# Editing a nanobody against a BLUF domain-containing protein

The starting design is a nanobody modelled against a BLUF domain-containing protein from Hydrogenophaga, lying across a site made of strands and helices.

Target sequence: MPLHELIYVSLADHAMAPDELQALLTRARAFNRMHGITGLLVYRNREFMQLIEGERDAVLALYQRIEHDARHRQMYRIWDGPIAARSCDDWAMGYAEPSDKAWHALPDGHQVLDNGLFAAGRSSVGKRLMLRLRDELLASQGD

Starting nanobody, numbered sequentially rather than by an antibody scheme: DVQLVESGGGLVQPGGSLRLSCAASESSTSEYNMAWYRQGPGEQRELVAVILRDGETIYADSVKGRFTISRDNAKNMVYLLMSNLRPEDTAVYYCNRFPGPPWGQGTQVTVSS

The predicted pose of the binder on its target:
Amino acid sequence: MPLHELIYVSLADHAMAPDELQALLTRARAFNRMHGITGLLVYRNREFMQLIEGERDAVLALYQRIEHDARHRQMYRIWDGPIAARSCDDWAMGYAEPSDKAWHALPDGHQVLDNGLFAAGRSSVGKRLMLRLRDELLASQGD
Amino acid sequence: DVQLVESGGGLVQPGGSLRLSCAASESSTSEYNMAWYRQGPGEQRELVAVILRDGETIYADSVKGRFTISRDNAKNMVYLLMSNLRPEDTAVYYCNRFPGPPWGQGTQVTVSS
Repeated sequence: MPLHELIYVSLADHAMAPDELQALLTRARAFNRMHGITGLLVYRNREFMQLIEGERDAVLALYQRIEHDARHRQMYRIWDGPIAARSCDDWAMGYAEPSDKAWHALPDGHQVLDNGLFAAGRSSVGKRLMLRLRDELLASQGD
Repeated sequence: DVQLVESGGGLVQPGGSLRLSCAASESSTSEYNMAWYRQGPGEQRELVAVILRDGETIYADSVKGRFTISRDNAKNMVYLLMSNLRPEDTAVYYCNRFPGPPWGQGTQVTVSS
């Protein structure tokens, strides 16, 4: 059974408050654990960026479900492809305010934001892209 | 608004080479991550290669070792040098500001024996 990874970006339909982000985290983590999806979602200034990994059919089905969700706009798949192994133990979410210089994990979203978790998997195209784009999203001016 | 124009496509035999060019008219390509994508017949657009602002390059596994993305800041150009072309490389190739839209008209590459 081939494992697969996928990265997409999108815009939220509104600026999300911290309690909305926490609610999203809770629902997404439960769903993703049930379907064998691991990865990282980051949010800053209405911009979402997510890397997901899991069995190929599950990853692609989740992407299609998200793509038809009215809460996302201007959604774009950056990359998808096969991988030999997962890099993430679980699914996690991070966020940053426009003025922040570091990502903040939402509760229970701890260590996946750390480059150390991706070290074993950083050779994959998706992981290399995610790390670079995540850092660029943090560095961009939030105006 | 950024205007990007792709050129250099054509018909080539398997094993052949082509160099695609991407010209920017208004903004410097050095301010952005730049990418080539392609879309084959009946397929979704897929990433081929990226050149990041700091010069790092990343390639899809299917083209690694055969394609080279580069940037000439003085000419405000981005290139894709394609070598050892295969029929499955047949597609319309698009240059854009990574990671997404807007998209131009693209340039057609056809690899046919």

On the strands, the binder's framework residues Tyr37 and Trp103 meet target Tyr76, and its Ala60 meets target Trp79. CDR2 faces the target's helical residues Arg128, Leu129 and Arg132, while Phe98 of CDR3 spans both regions. All structures and outcomes here are model predictions, untested by experiment. Every edit is made in the binder, on the best design so far, called the working design.

## 1. What does Pro99Trp do in CDR3?

Pro99 rests against target Ile78. Tryptophan here is predicted to impair binding severely. The nanobody can no longer be placed reliably, perhaps because the large ring does not fit or the loop needs proline's rigidity.

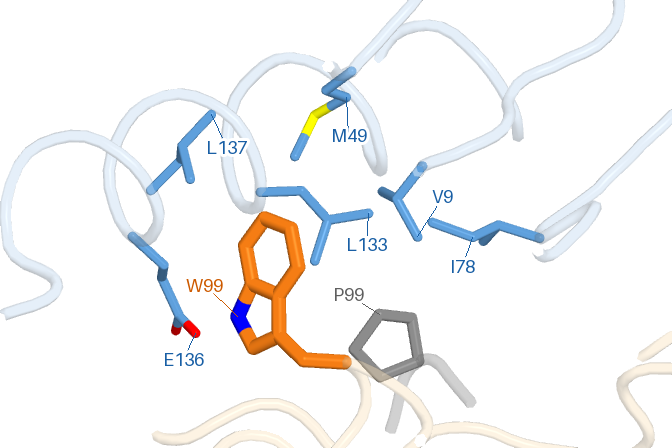
Pro99Trp, with the old side chain gray, the new one orange, and target residues including Ile78 and Leu133 blue. Only one of the repeated predictions is pictured each time, with dashes for its possible hydrogen bonds; the description keeps to bonds found in a majority of the models.

## 2. How does Thr29Phe fare in CDR1?

Thr29 has no lasting contact with the target. Predicted affinity is about the same, and the edit is not kept. Phe29 also finds no partner, which may explain the result, although binder Pro99 gains contact with target Leu133.

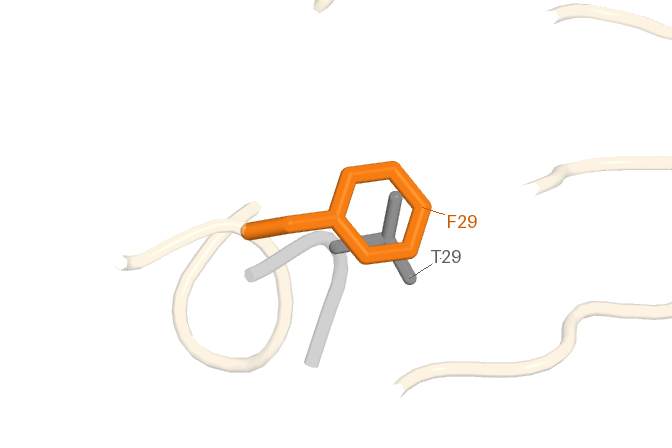
Thr29Phe, with no target residue close enough to show.

## 3. Does Glu31Asn change anything?

Glu31, also in CDR1, makes no consistent target contact. Removing its charge is computed to be neutral, so the working design stands. Asn31 is equally unengaged, suggesting that this charge matters little.

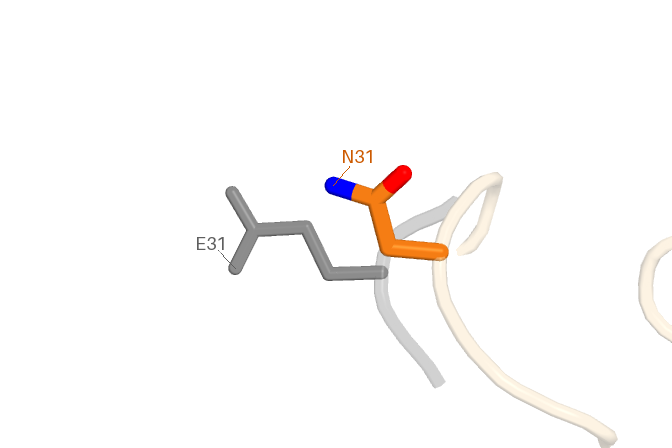
Glu31Asn, with no target residue nearby.

## 4. What follows from Arg53Thr/Tyr59Pro?

In CDR2, Arg53 grazes target Glu136 and Tyr59 grazes target Val125. Predicted affinity is far lower, and no dependable arrangement emerges. Proline may distort the backbone, or the lost positive charge may matter.

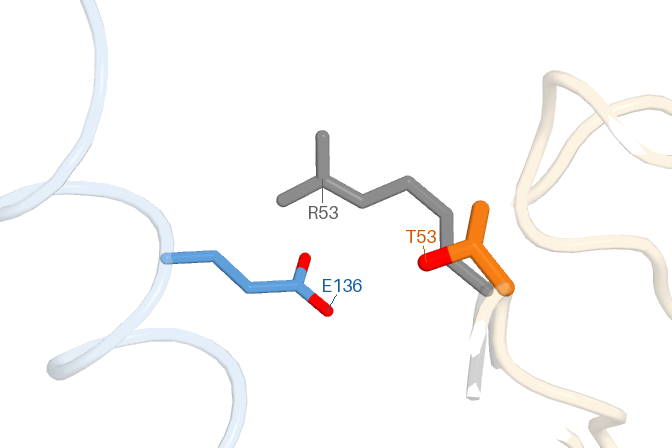
Arg53Thr beside target Glu136.

## 5. And from Arg53Tyr/Tyr59Leu?

This candidate replaces the same light contacts with target Glu136 and Val125. It is computed to be strongly unfavorable, again leaving the placement uncertain. Proline cannot explain both results, so at least one of the original side chains probably matters.

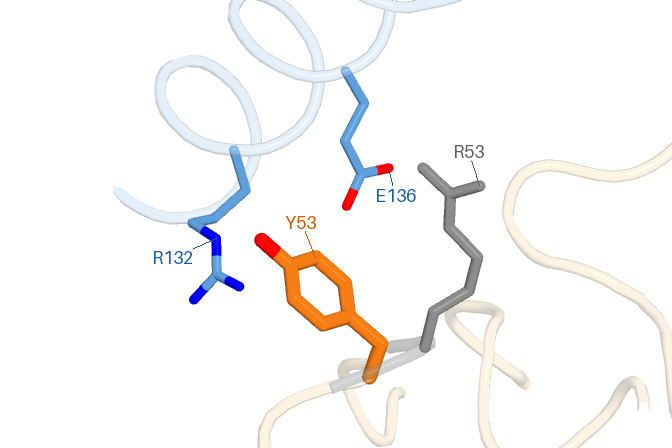
Arg53Tyr with target Arg132 and Glu136.

## 6. What is the effect of Met34Tyr/Glu56Asp?

Met34 in CDR1 has no regular target partner, while Glu56 in CDR2 lies against target Arg132 and forms a salt bridge with it. The pair is predicted to improve binding, and both edits enter the working design.

Asp56 keeps the bridge with a shorter side chain, and Tyr34 makes no steady contact. A less flexible bridge or altered loop support could be responsible, but neither edit is tested alone.

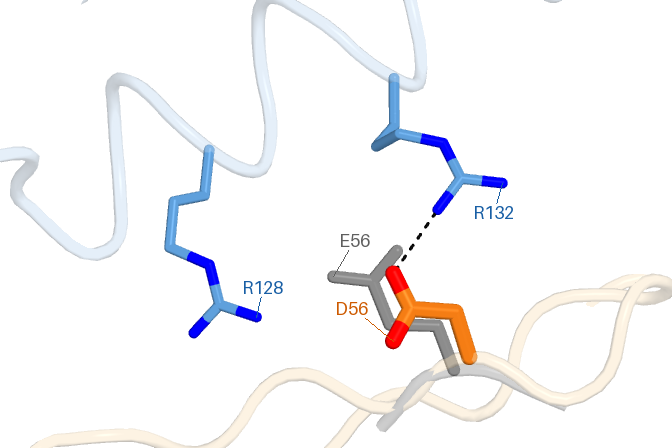
Glu56Asp with target Arg128 and Arg132.

## 7. How does Asp54Glu/Thr57Gln compare?

In CDR2, Asp54 forms a salt bridge with target Arg132, and Thr57 brushes target Arg128. Predicted affinity is lower. Glu54 loses the bridge and only skims Arg132, Gln57 has no stable contact, and binder Ala60 leaves target Trp79. The longer acid may position its charge poorly.

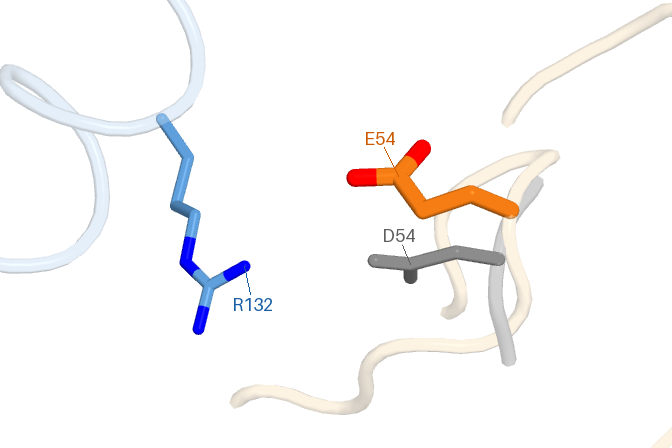
Asp54Glu beside target Arg132.

## 8. What does Thr57Gln do alone?

Thr57 has only a glancing contact with target Arg128. Predicted binding is essentially unchanged, and threonine stays. Gln57 touches Arg128 just as lightly, which points to Asp54Glu, alone or in combination, as the previous candidate's problem.

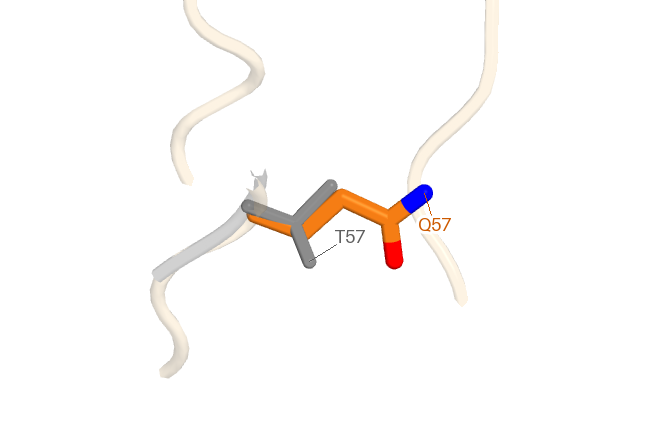
Thr57Gln, with no target residue near enough to draw.

## 9. Where does Thr57Pro/Ile58Leu lead?

Thr57 brushes target Arg128, and its CDR2 neighbor Ile58 nestles against target Arg128 and Leu129. The pair is computed to be unfavorable. Leu58 retains both partners, but Pro57 has none, and binder Asp56 loses its bridge to target Arg132. A shift in the local backbone may be the cause.

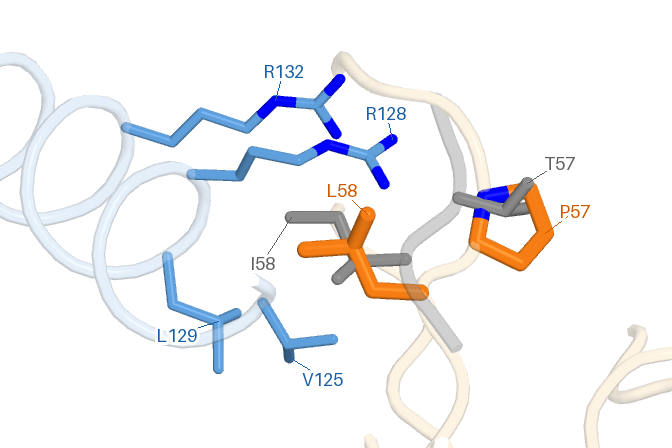
Thr57Pro/Ile58Leu with target Arg128, Leu129 and Arg132.

## 10. What happens with Asn33Glu?

In CDR1, Asn33 hydrogen-bonds to target Glu136. The edit is predicted to impair binding greatly, leaving no trustworthy model of the complex. Repulsion between the two glutamates is a likely reason.

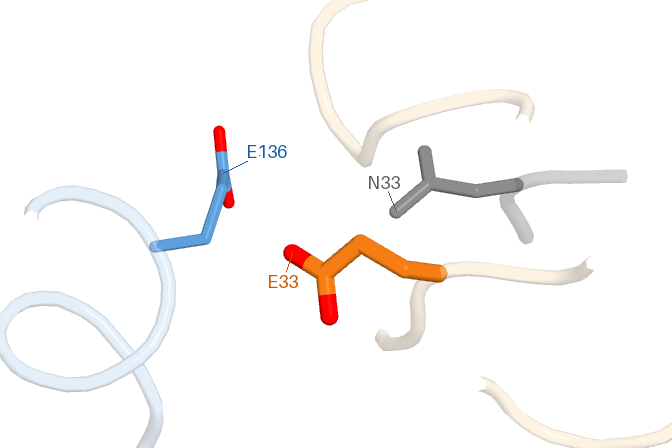
Asn33Glu beside target Glu136.

## 11. What comes of Leu52Ile/Ile58Leu?

Leu52 in CDR2 leans on target Arg132, and Ile58 on target Arg128 and Leu129. Swapping these isomers gives lower predicted affinity. Both positions keep their partners, and Leu58 adds target Val125, so the contacts do not explain the decline.

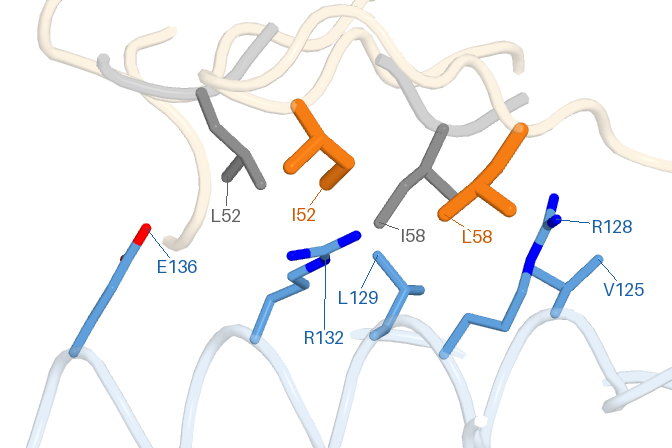
Leu52Ile/Ile58Leu with target Val125, Arg128, Leu129 and Arg132.

## 12. How does Leu52Phe fare?

Leu52 sits against target Arg132. Phenylalanine is computed to be favorable and joins the working design. Phe52 keeps that contact, and binder Arg53 gains a salt bridge to target Glu136. The aromatic face may suit arginine's flat, positively charged group and help settle the neighboring residue.

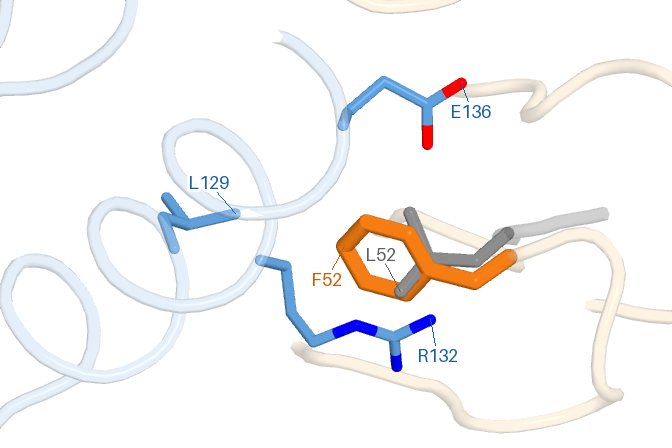
Leu52Phe with target Leu129, Arg132 and Glu136.

## 13. What does Asn33Thr/Ile58Val do?

Asn33 now only grazes target Glu136, while Ile58 still meets target Arg128 and Leu129. This candidate is predicted to impair binding.

Thr33 hydrogen-bonds to Glu136, which binder Phe52 also reaches, but Val58 holds only Leu129. The binder also loses Arg53's bridge to target Glu136, Arg45's backbone hydrogen bond to target Arg77, and Phe98's contact with target Leu129. These losses probably outweigh the gains, though neither edit can be singled out.

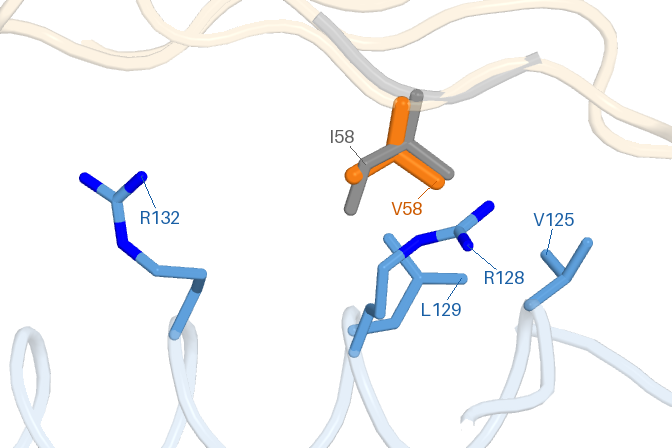
Ile58Val with target Arg128 and Leu129.

## 14. Does Tyr59Phe make a difference?

Tyr59 just reaches target Val125. Predicted affinity holds level, and the edit is not carried forward. Phe59 makes the same faint contact, suggesting that the hydroxyl contributes little.

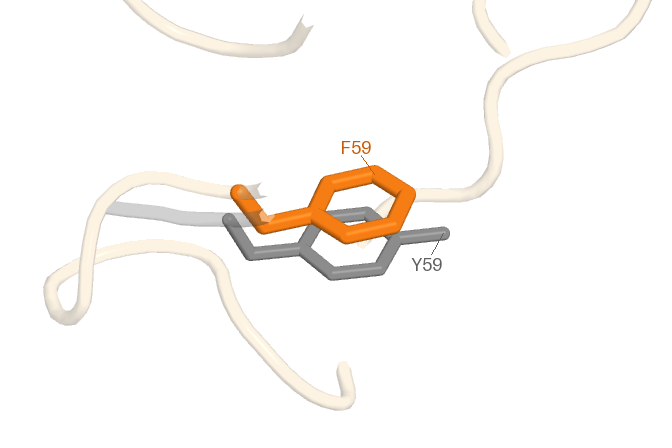
Tyr59Phe, with no target residue close enough to appear.

## 15. What is the effect of Phe52Asn?

The ring of Phe52 lies against target Arg132. With asparagine, predicted affinity is much lower. Asn52 still meets Arg132, but binder Leu47 loses contact with target Trp79. A small polar amide probably covers the arginine less well than leucine or, especially, phenylalanine.

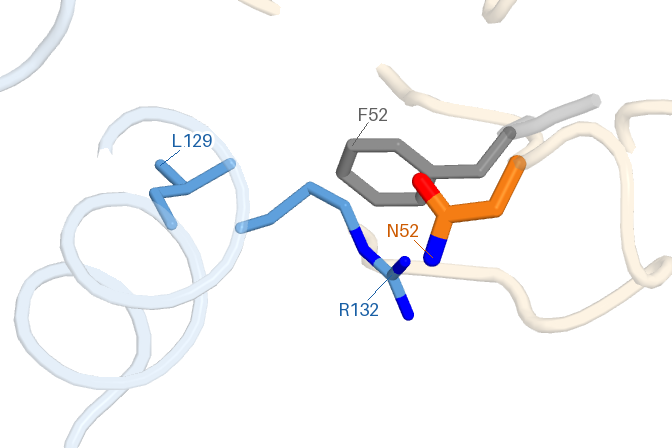
Phe52Asn with target Leu129 and Arg132.

## 16. What does Ile58Leu do alone?

Ile58 contacts target Arg128 and Leu129. The edit is computed to be unfavorable. Leu58 keeps both partners, but binder Ala60 parts from target Trp79. Isoleucine's particular shape may seat this region better, consistent with the decline in every candidate that replaces it.

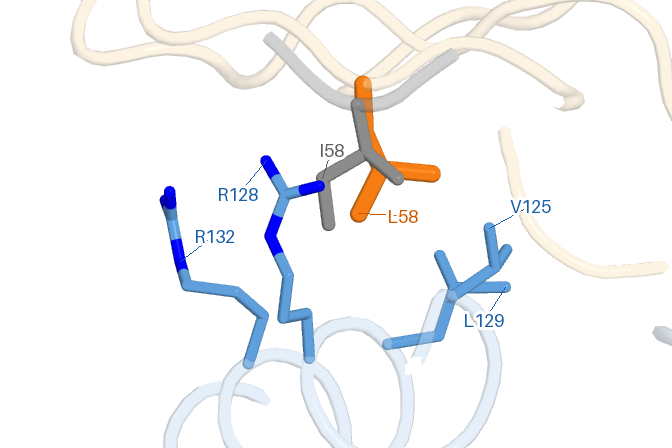
Ile58Leu with target Val125, Arg128, Leu129 and Arg132.

## Which design comes out best?

The best design carries Met34Tyr/Leu52Phe/Glu56Asp. Its predicted binding is far better than that of the start, and its interface is modelled with moderate confidence.

Final sequence: DVQLVESGGGLVQPGGSLRLSCAASESSTSEYNYAWYRQGPGEQRELVAVIFRDGDTIYADSVKGRFTISRDNAKNMVYLLMSNLRPEDTAVYYCNRFPGPPWGQGTQVTVSS

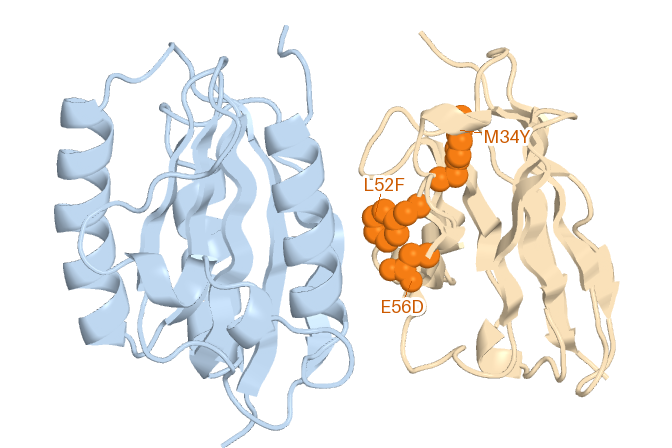
The final complex, with the target pale blue, the binder pale orange, and side chains that differ from the start as orange spheres.

## What does this target want from a binder?

The predictions favor surrounding target Arg132 with an aromatic ring at binder position 52 and short acids at 54 and 56, although Asp56 is judged only together with Tyr34. They also favor isoleucine at 58 against target Arg128 and Leu129, and retaining arginine at 53 opposite target Glu136.

The binder's Phe98 and Pro99 cover the hydrophobic target residues Ile78 and Leu133. Its Tyr37, Pro101 and Trp103 gather around target Tyr76, and its Leu47 and Ala60 meet target Trp79. Of these binder positions, only 99 is probed by an edit.

The predictions argue against tryptophan at binder position 99, glutamate at 33 and probably 54, asparagine at 52, leucine at 58, and replacing Arg53 and Tyr59 together. The single edits at 29, 31, 57 and 59, where side chains have little target contact, offer no predicted gain.